# Side-chain swaps in a minibinder against HxlR

The target was HxlR, a bacterial transcriptional activator of the helix-turn-helix type.

Target sequence: MDTKKGDLMENKDSLFGKCPYFTAQKVFSGKWSILIMYHLNEGPLRYGELQRRMDDITQATLTKQLRMLEDFRLVSRHVYSEIPPKVEYSLTDLGKAFNPVLEEFRIWGDKYIESIKNK

Starting minibinder, 93 residues: SSEKLSPREAQINLAEALHFAEVFIEDAEKDPKDKENEKKAAANEKVLEERYKDFYDAIKGDEDLMKKYKALFELAKKAIEKLKEIMEKVRNQ

Predicted complex (target, then binder):
Amino acid sequence: MDTKKGDLMENKDSLFGKCPYFTAQKVFSGKWSILIMYHLNEGPLRYGELQRRMDDITQATLTKQLRMLEDFRLVSRHVYSEIPPKVEYSLTDLGKAFNPVLEEFRIWGDKYIESIKNK
Amino acid sequence: SSEKLSPREAQINLAEALHFAEVFIEDAEKDPKDKENEKKAAANEKVLEERYKDFYDAIKGDEDLMKKYKALFELAKKAIEKLKEIMEKVRNQ
Repeated sequence: MDTKKGDLMENKDSLFGKCPYFTAQKVFSGKWSILIMYHLNEGPLRYGELQRRMDDITQATLTKQLRMLEDFRLVSRHVYSEIPPKVEYSLTDLGKAFNPVLEEFRIWGDKYIESIKNK
Repeated sequence: SSEKLSPREAQINLAEALHFAEVFIEDAEKDPKDKENEKKAAANEKVLEERYKDFYDAIKGDEDLMKKYKALFELAKKAIEKLKEIMEKVRNQ
């Protein structure tokens, strides 16, 4: 594919914070971002609980995806000072504001899943 | 205590212990003179070593799984080394 199109996408920093579609696409660019948001929608979860709910995710990927969502301020990390130590993740207020979009993802996803069953 | 963990459960436990240790190490490196670091580092090291052994014992007879998880074991070893270094910094101040 033409590198000129790749170059336009390489200027994505100039569109971040300006174009809502580009910004949202960047924020949710991780392979597991939507699924993590989904699981955290029910309340705080420990790291191991998240990994357990996503069978195919590696620890390296889960850590990277959580850091990215935290950097975008959609997820917060709470560190408990107990022994053994405990770290939980939860949605921020901004993360919870994604809930209506998450529901539309579910609705569209259900339609798509049904379409591939009829192939 | 005699229940044998499945390889998947042992893997998740090790990954979680490693994550807790990494979070602590980041915080400790921002405040290396905090006297609480020694106690917290020791607790993290103990749990991480236990979970390392659990997972290693669960898969040591499977050459393919040992190869697949080599990186996880190496990350855990590095975290253990950093935890010991943190404890030494507190003891030597």

The site on HxlR combined a largely polar helical surface, including Tyr47, Gly48, Gln51, Arg52, Gln59 and Thr63, with strands carrying Arg77, Val79, Val87 and Tyr89. A loop between the strands presented Pro84 and Pro85. The starting binder laid its first helix across this site, with smaller contributions from helices 2 and 3.

Structures and binding effects alike came from a computational model, and none was measured. Each step was made on the best design so far, called the baseline, and compared with it.

## Helix 1 and its neighbours on helix 2

Step 1, E26K/V47G, ranked worse than the starting design. On binder helix 1, Glu26 had grazed target Arg67 and Arg77, while Val47 on helix 2 had rested against target Pro84. The variant could not be placed reliably. Lysine may have been repelled by the arginines, and glycine may have cost both packing and helix stability, but the effects were not separated.

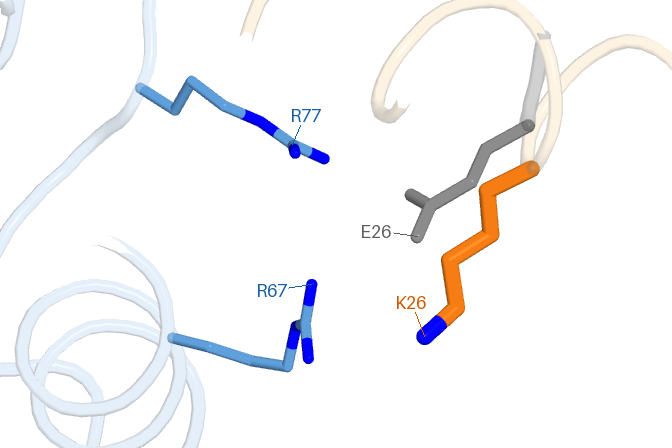
E26K beside target Arg67 and Arg77, with the old side chain in gray, the new one in orange and target residues in blue. These views use one predicted model apiece and draw its polar contacts as dashes; a bond that most other predictions lack is treated as absent in the text.

Step 2, Q11M, left predicted binding essentially unchanged. Gln11 on binder helix 1 had only brushed target Gln51. Met11 instead lay against target Pro85, with the binder in a different pose. A proline ring is a plausible partner for nonpolar methionine, but the new arrangement offered no computed advantage, and the baseline stayed.

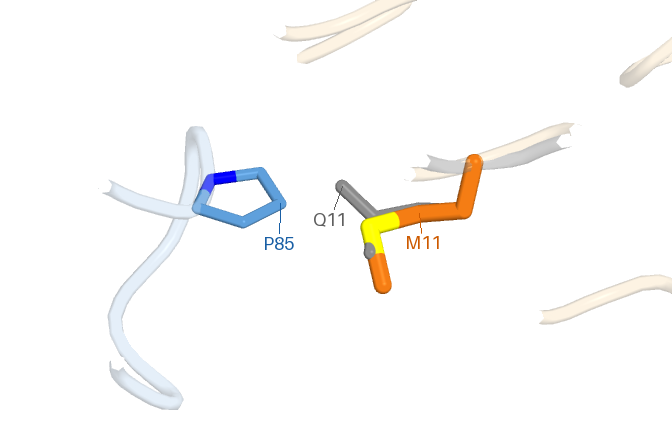
Q11M and target Pro85, with the old binder laid onto the new pose.

In step 3, E16L/N44I was predicted to weaken binding greatly. Binder Glu16, in the middle of helix 1, had sat against target Tyr47 and Gly48 and hydrogen-bonded to the Gly48 backbone. Asn44 on binder helix 2 had just reached target Pro85. No dependable pose emerged. Leucine's side chain cannot make that hydrogen bond, a likely cause, although Ile44 may have contributed.

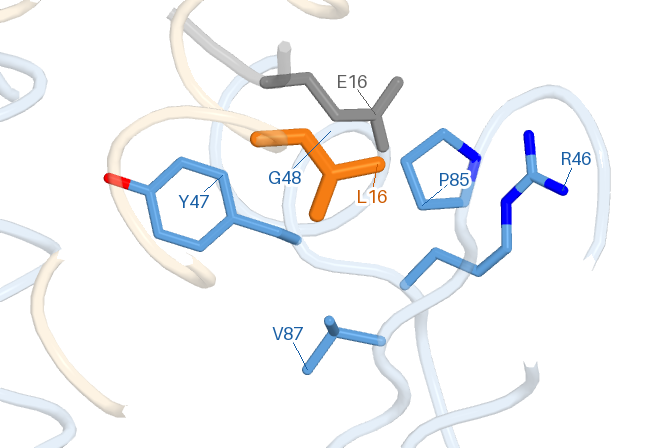
E16L among target Arg46, Tyr47, Gly48, Pro85 and Val87.

Step 4 introduced R8N, which underperformed in silico. Near the start of helix 1, binder Arg8 had formed a salt bridge with target Asp55 and a hydrogen bond to the backbone of target Arg52. With asparagine, the binder's placement became uncertain. A short, neutral side chain probably lacked the reach and charge to serve these partners.

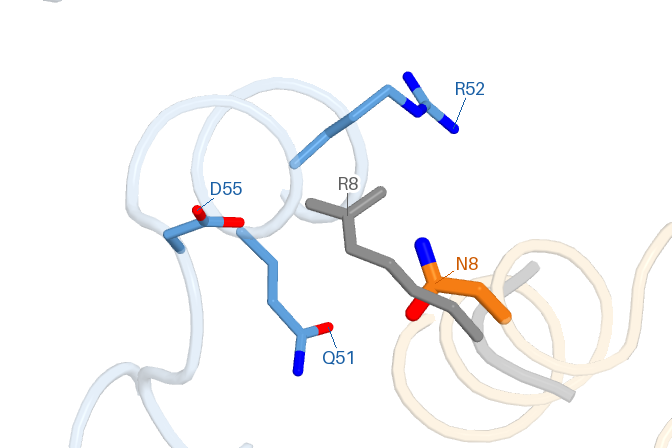
R8N near target Gln51, Arg52 and Asp55.

With H19I/E26L in step 5, predicted binding was sharply reduced. Binder His19 on helix 1 had nestled against target Tyr47 and Tyr89, hydrogen-bonding to the latter, whereas binder Glu26 had made only marginal contact. The model found no convincing pose. Isoleucine offers neither a flat ring nor a polar group, so losing histidine was a plausible cause, but the swap at 26 could not be excluded.

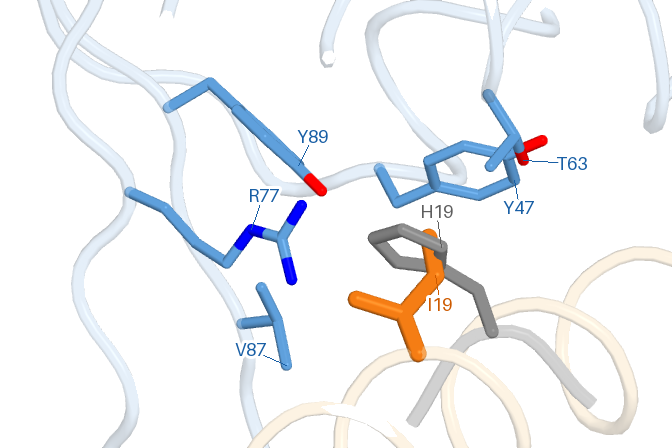
H19I among target Tyr47, Thr63, Arg77, Val87 and Tyr89.

Step 6, Q11L/E16Y, ranked far worse. It replaced binder Gln11, loosely adjacent to target Gln51, and binder Glu16, the partner of the target Gly48 backbone. The resulting pose was too uncertain to interpret. Tyrosine may have been too bulky for a spot suited to a carboxylate. This agreed with step 3, though Glu16 was not changed alone in either case.

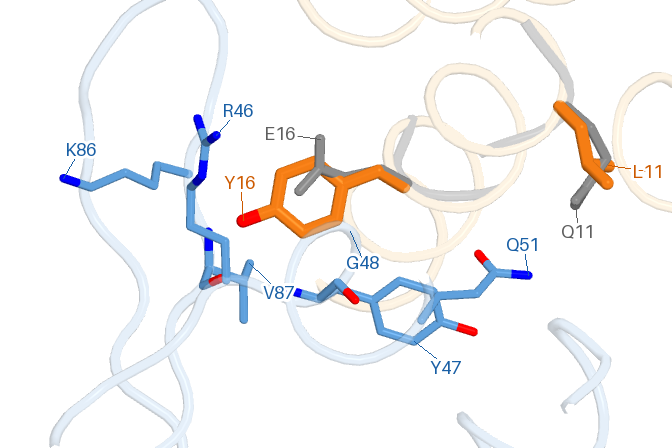
Q11L/E16Y near target Arg46, Tyr47, Gly48 and Gln51, with the variant laid onto the earlier design's pose.

## The flanks of the interface

Step 7, K40T, was predicted to be harmless, ranking about level with the baseline. Lys40 on binder helix 2 had skimmed target Ser81, and Thr40 made no lasting contact. So slight an interaction apparently contributed little. The swap was not carried forward.

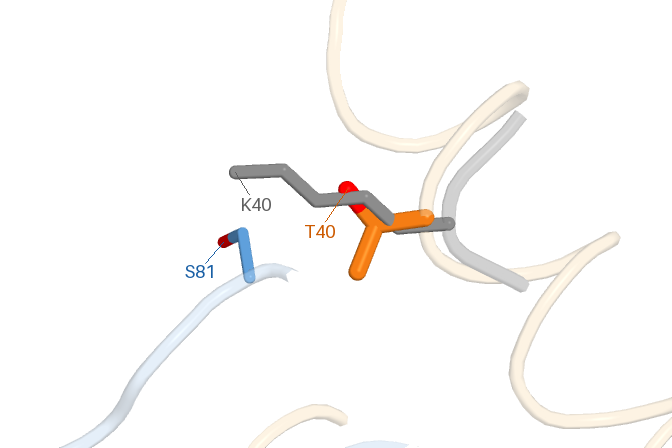
K40T beside target Ser81.

In step 8, E22Q was predicted to strengthen binding greatly. Glu22 on binder helix 1 had had no stable partner, whereas Gln22 hydrogen-bonded to target Gln59. Nearby, binder Leu18 came to rest on Gln59, and binder His19 gained both packing and a hydrogen bond with target Thr63.

Glutamine is about the size of glutamate, but it is neutral and can donate hydrogen bonds as well as accept them. It is also less costly to withdraw from water. These properties probably let this stretch of helix settle against an uncharged, polar patch. The E22Q design became the baseline.

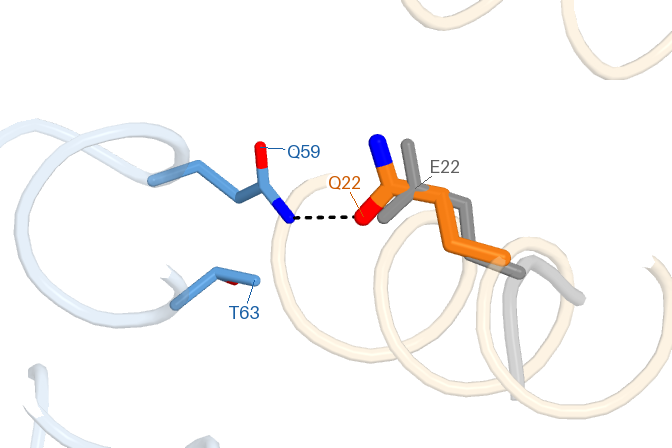
E22Q with target Gln59 and Thr63.

Step 9 applied Q11M to this baseline, and it underperformed in silico by a wide margin. As before, binder residue 11 traded a glancing contact with target Gln51 for packing against target Pro85 in a different pose. The swap had been neutral in step 2, so repositioning presumably cost more now that there was a better arrangement to lose.

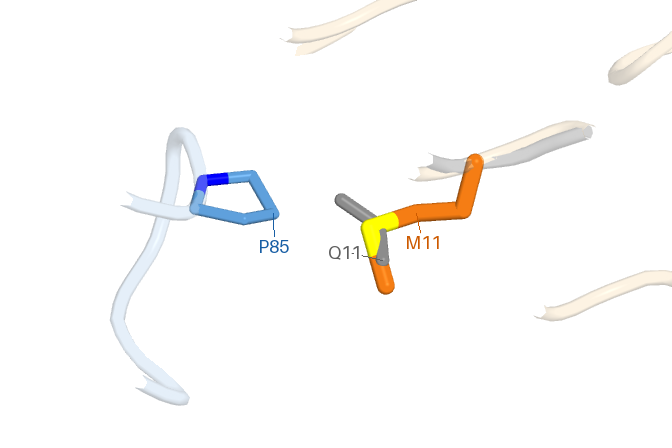
Q11M next to target Pro85, with the old binder superimposed on the new pose.

## The centre and N-terminal end of helix 1

Step 10, H19D, was predicted to be very harmful. Binder His19 had fitted among target Tyr47, Thr63, Val87 and Tyr89, with hydrogen bonds to Thr63 and Tyr89. In an altered pose, Asp19 formed a salt bridge with target Arg46 and a hydrogen bond to the target Gly48 backbone. These new polar contacts apparently could not replace a ring that bridged the helical and strand portions of the site.

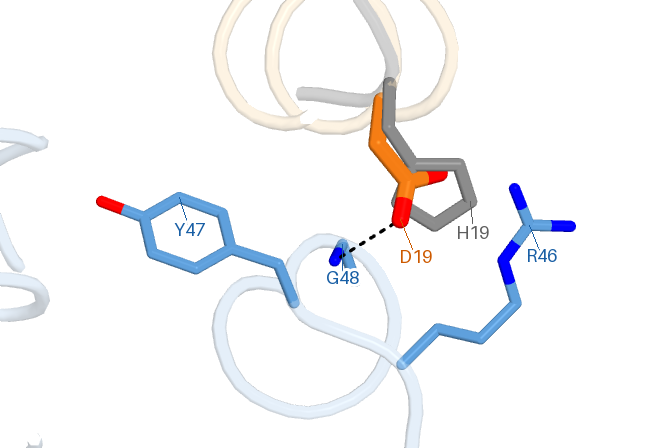
H19D with target Arg46, Tyr47 and Gly48, the old binder laid onto the new pose.

After R8K/Q22M in step 11, predicted binding was greatly reduced. In this baseline, binder Arg8 hydrogen-bonded to the backbone of target Gln51, and binder Gln22 to target Gln59. The variant had no trustworthy pose. Lysine kept the charge but lacked arginine's broad hydrogen-bonding head, while methionine lacked glutamine's amide. Either loss, or both, could have been responsible.

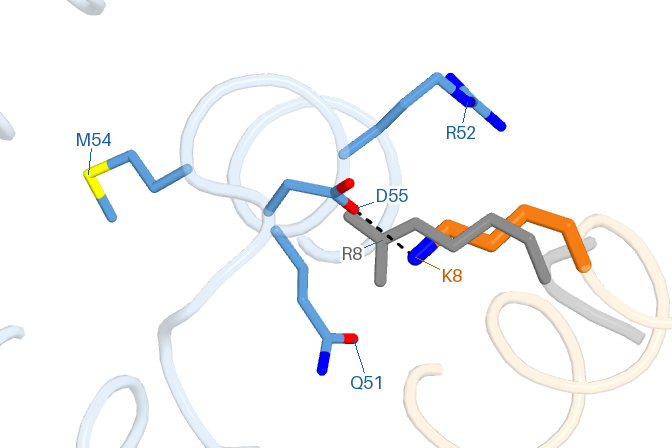
R8K near target Gln51, Arg52, Met54 and Asp55.

Step 12, R8P, ranked far worse than the baseline. The binder lost the side chain that had reached the target Gln51 backbone, and its position was left unresolved. Proline cannot donate a hydrogen bond and may also have disturbed the start of the helix. Together with the asparagine and lysine variants, this suggested a preference for arginine's long reach and guanidinium group.

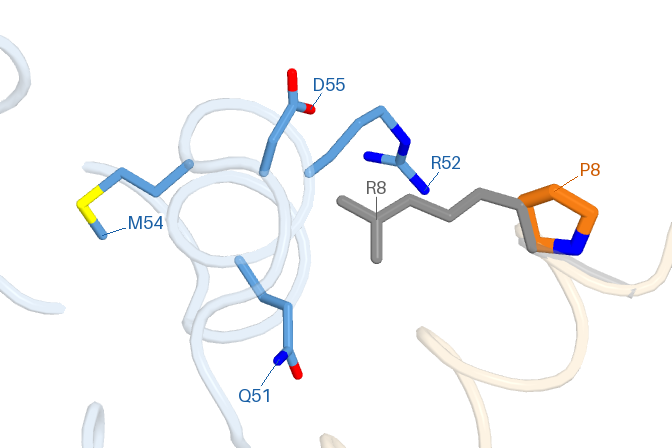
R8P near target Gln51, Arg52, Met54 and Asp55, with the variant laid onto the earlier design's pose.

In step 13, I12Q was predicted to weaken binding severely. Binder Ile12 had covered target Gly48 and Arg52, and with glutamine the model did not settle on a pose. Glycine leaves room on a helix surface, and arginine has a nonpolar stem. A compact hydrophobic side chain probably suited that surface better than a flexible amide needing polar partners.

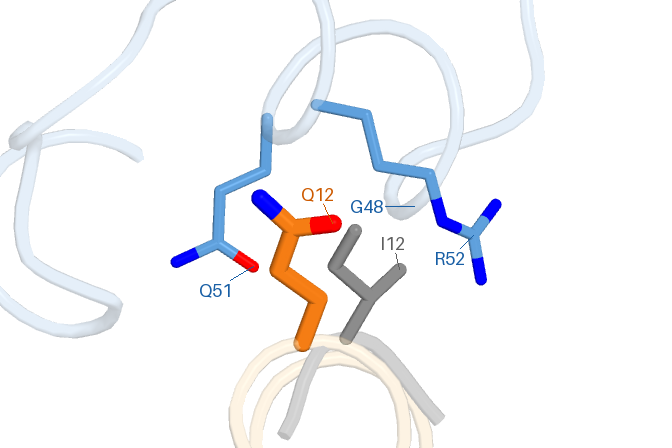
I12Q facing target Gly48, Gln51 and Arg52.

Step 14, I12E/K68L, underperformed heavily in silico. Binder Ile12 was again removed from its seat on target Gly48 and Arg52, while Lys68 on binder helix 3 had had no persistent target contact. No reliable complex was obtained. Glutamate might have seemed a match for Arg52, but the result fitted the need for nonpolar packing inferred from step 13. An added effect of Leu68 remained possible.

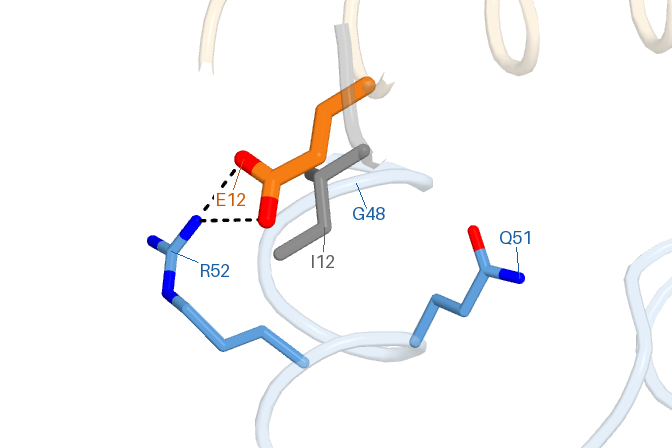
I12E facing target Gly48, Gln51 and Arg52.

Step 15, A15S/N44S, outperformed the baseline in silico. On binder helix 1, Ser15 leaned on target Gln59 just as Ala15 had. On helix 2, Asn44 had been in faint contact with target Pro85, and Ser44 had no regular partner. These contacts did not explain the gain, and neither swap was tested alone. Both joined E22Q in the new baseline.

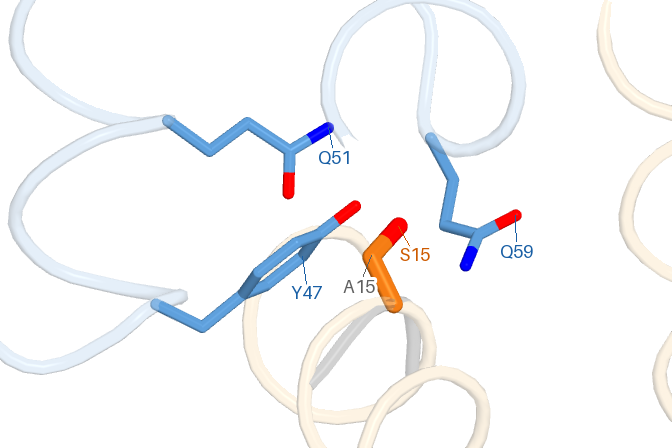
A15S among target Tyr47, Gln51 and Gln59.

## The strand-facing side and helix 3

With Q11T/F20W in step 16, predicted binding was reduced. Binder Thr11 lost the light touch that Gln11 had made on target Gln51. Binder Phe20 on helix 1 had lain against target Val79, Pro85 and Val87, whereas Trp20 kept Val87 and shifted to Pro84 and Lys86.

Packing also appeared between binder Ile12 and target Gln51, binder Val23 and target Val87, and binder Lys39 and target Ile83. The larger ring may have fitted the hydrophobic patch less well despite those additions, although Thr11 could have shared the blame. Neither swap was kept.

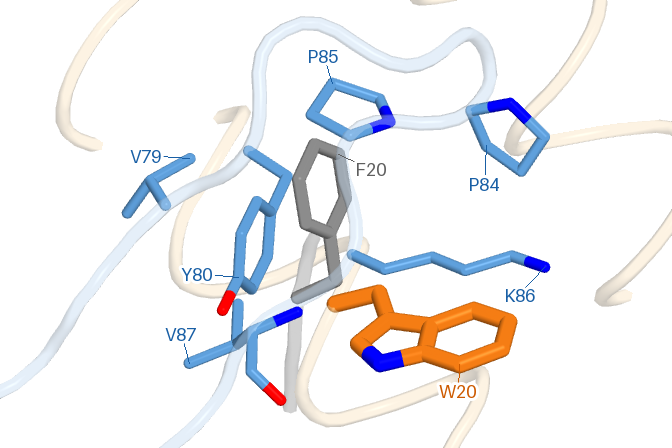
F20W with target Val79, Tyr80, Pro84, Pro85, Lys86 and Val87.

Step 17, E63P, left predicted binding about the same. Neither Glu63 nor Pro63, on binder helix 3, engaged the target consistently. Proline often disrupts helices, but the model appeared to tolerate it at this position away from the interface. The baseline was retained.

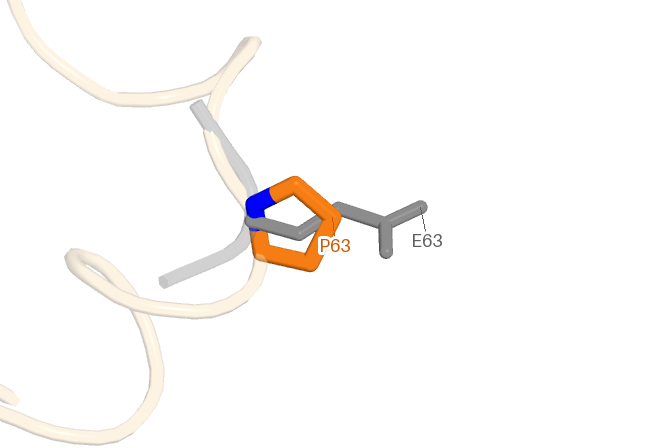
E63P, with no target residue close enough to be drawn.

## The whole interface

The best design was the one from step 15, carrying A15S/E22Q/N44S. It ranked far better than the start, and its interface was predicted with confidence.

Final sequence: SSEKLSPREAQINLSEALHFAQVFIEDAEKDPKDKENEKKAAASEKVLEERYKDFYDAIKGDEDLMKKYKALFELAKKAIEKLKEIMEKVRNQ

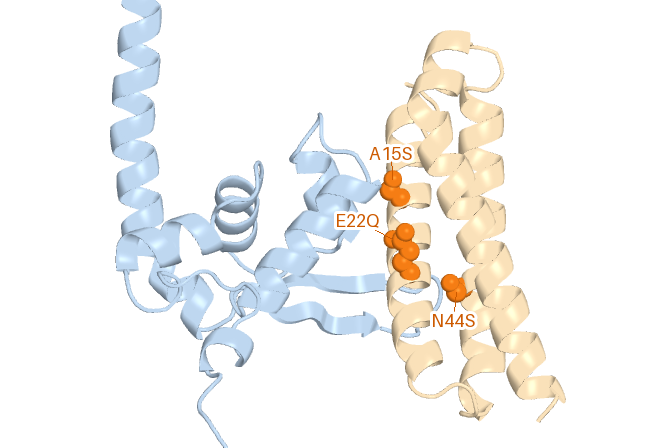
The final complex, with the target in pale blue, the binder in pale orange and the side chains changed by A15S/E22Q/N44S as orange spheres.

The predictions favored a binder whose first helix carried most of the interface. Near its start, they preferred arginine at 8, which paired with target Asp55 in the final model, and hydrophobic isoleucine at 12 over target Gly48 and Arg52. Binder Glu16 hydrogen-bonded to the target Gly48 backbone and formed a salt bridge with target Arg46, though its importance was inferred only from paired swaps.

Further along, the predictions favored histidine at 19, packing and hydrogen-bonding between target Thr63 and Tyr89, and a neutral amide at 22 facing target Gln59. Binder Ser15, Leu18 and Leu72 also gathered around Gln59, and serines at 15 and 44 were favored as a pair. Phenylalanine at 20 appeared to suit target Val79, Pro85 and Val87. At the edges, binder Glu9 and Glu26 formed salt bridges with target Arg52 and Arg67, respectively, while binder Val23 and Val47 met target Arg77 and Pro85. None of those edge positions was tested alone.

On the binder, the predictions argued against asparagine or proline at 8, polar side chains at 12, acids at 19 or 22, and methionine at 11 once Gln22 was present. More tentatively, they disfavored leucine or tyrosine at 16 and a larger ring at 20. Overall, they favored matching each part of the site in size and hydrogen bonding, since new contacts did not help when they displaced a well-fitted arrangement.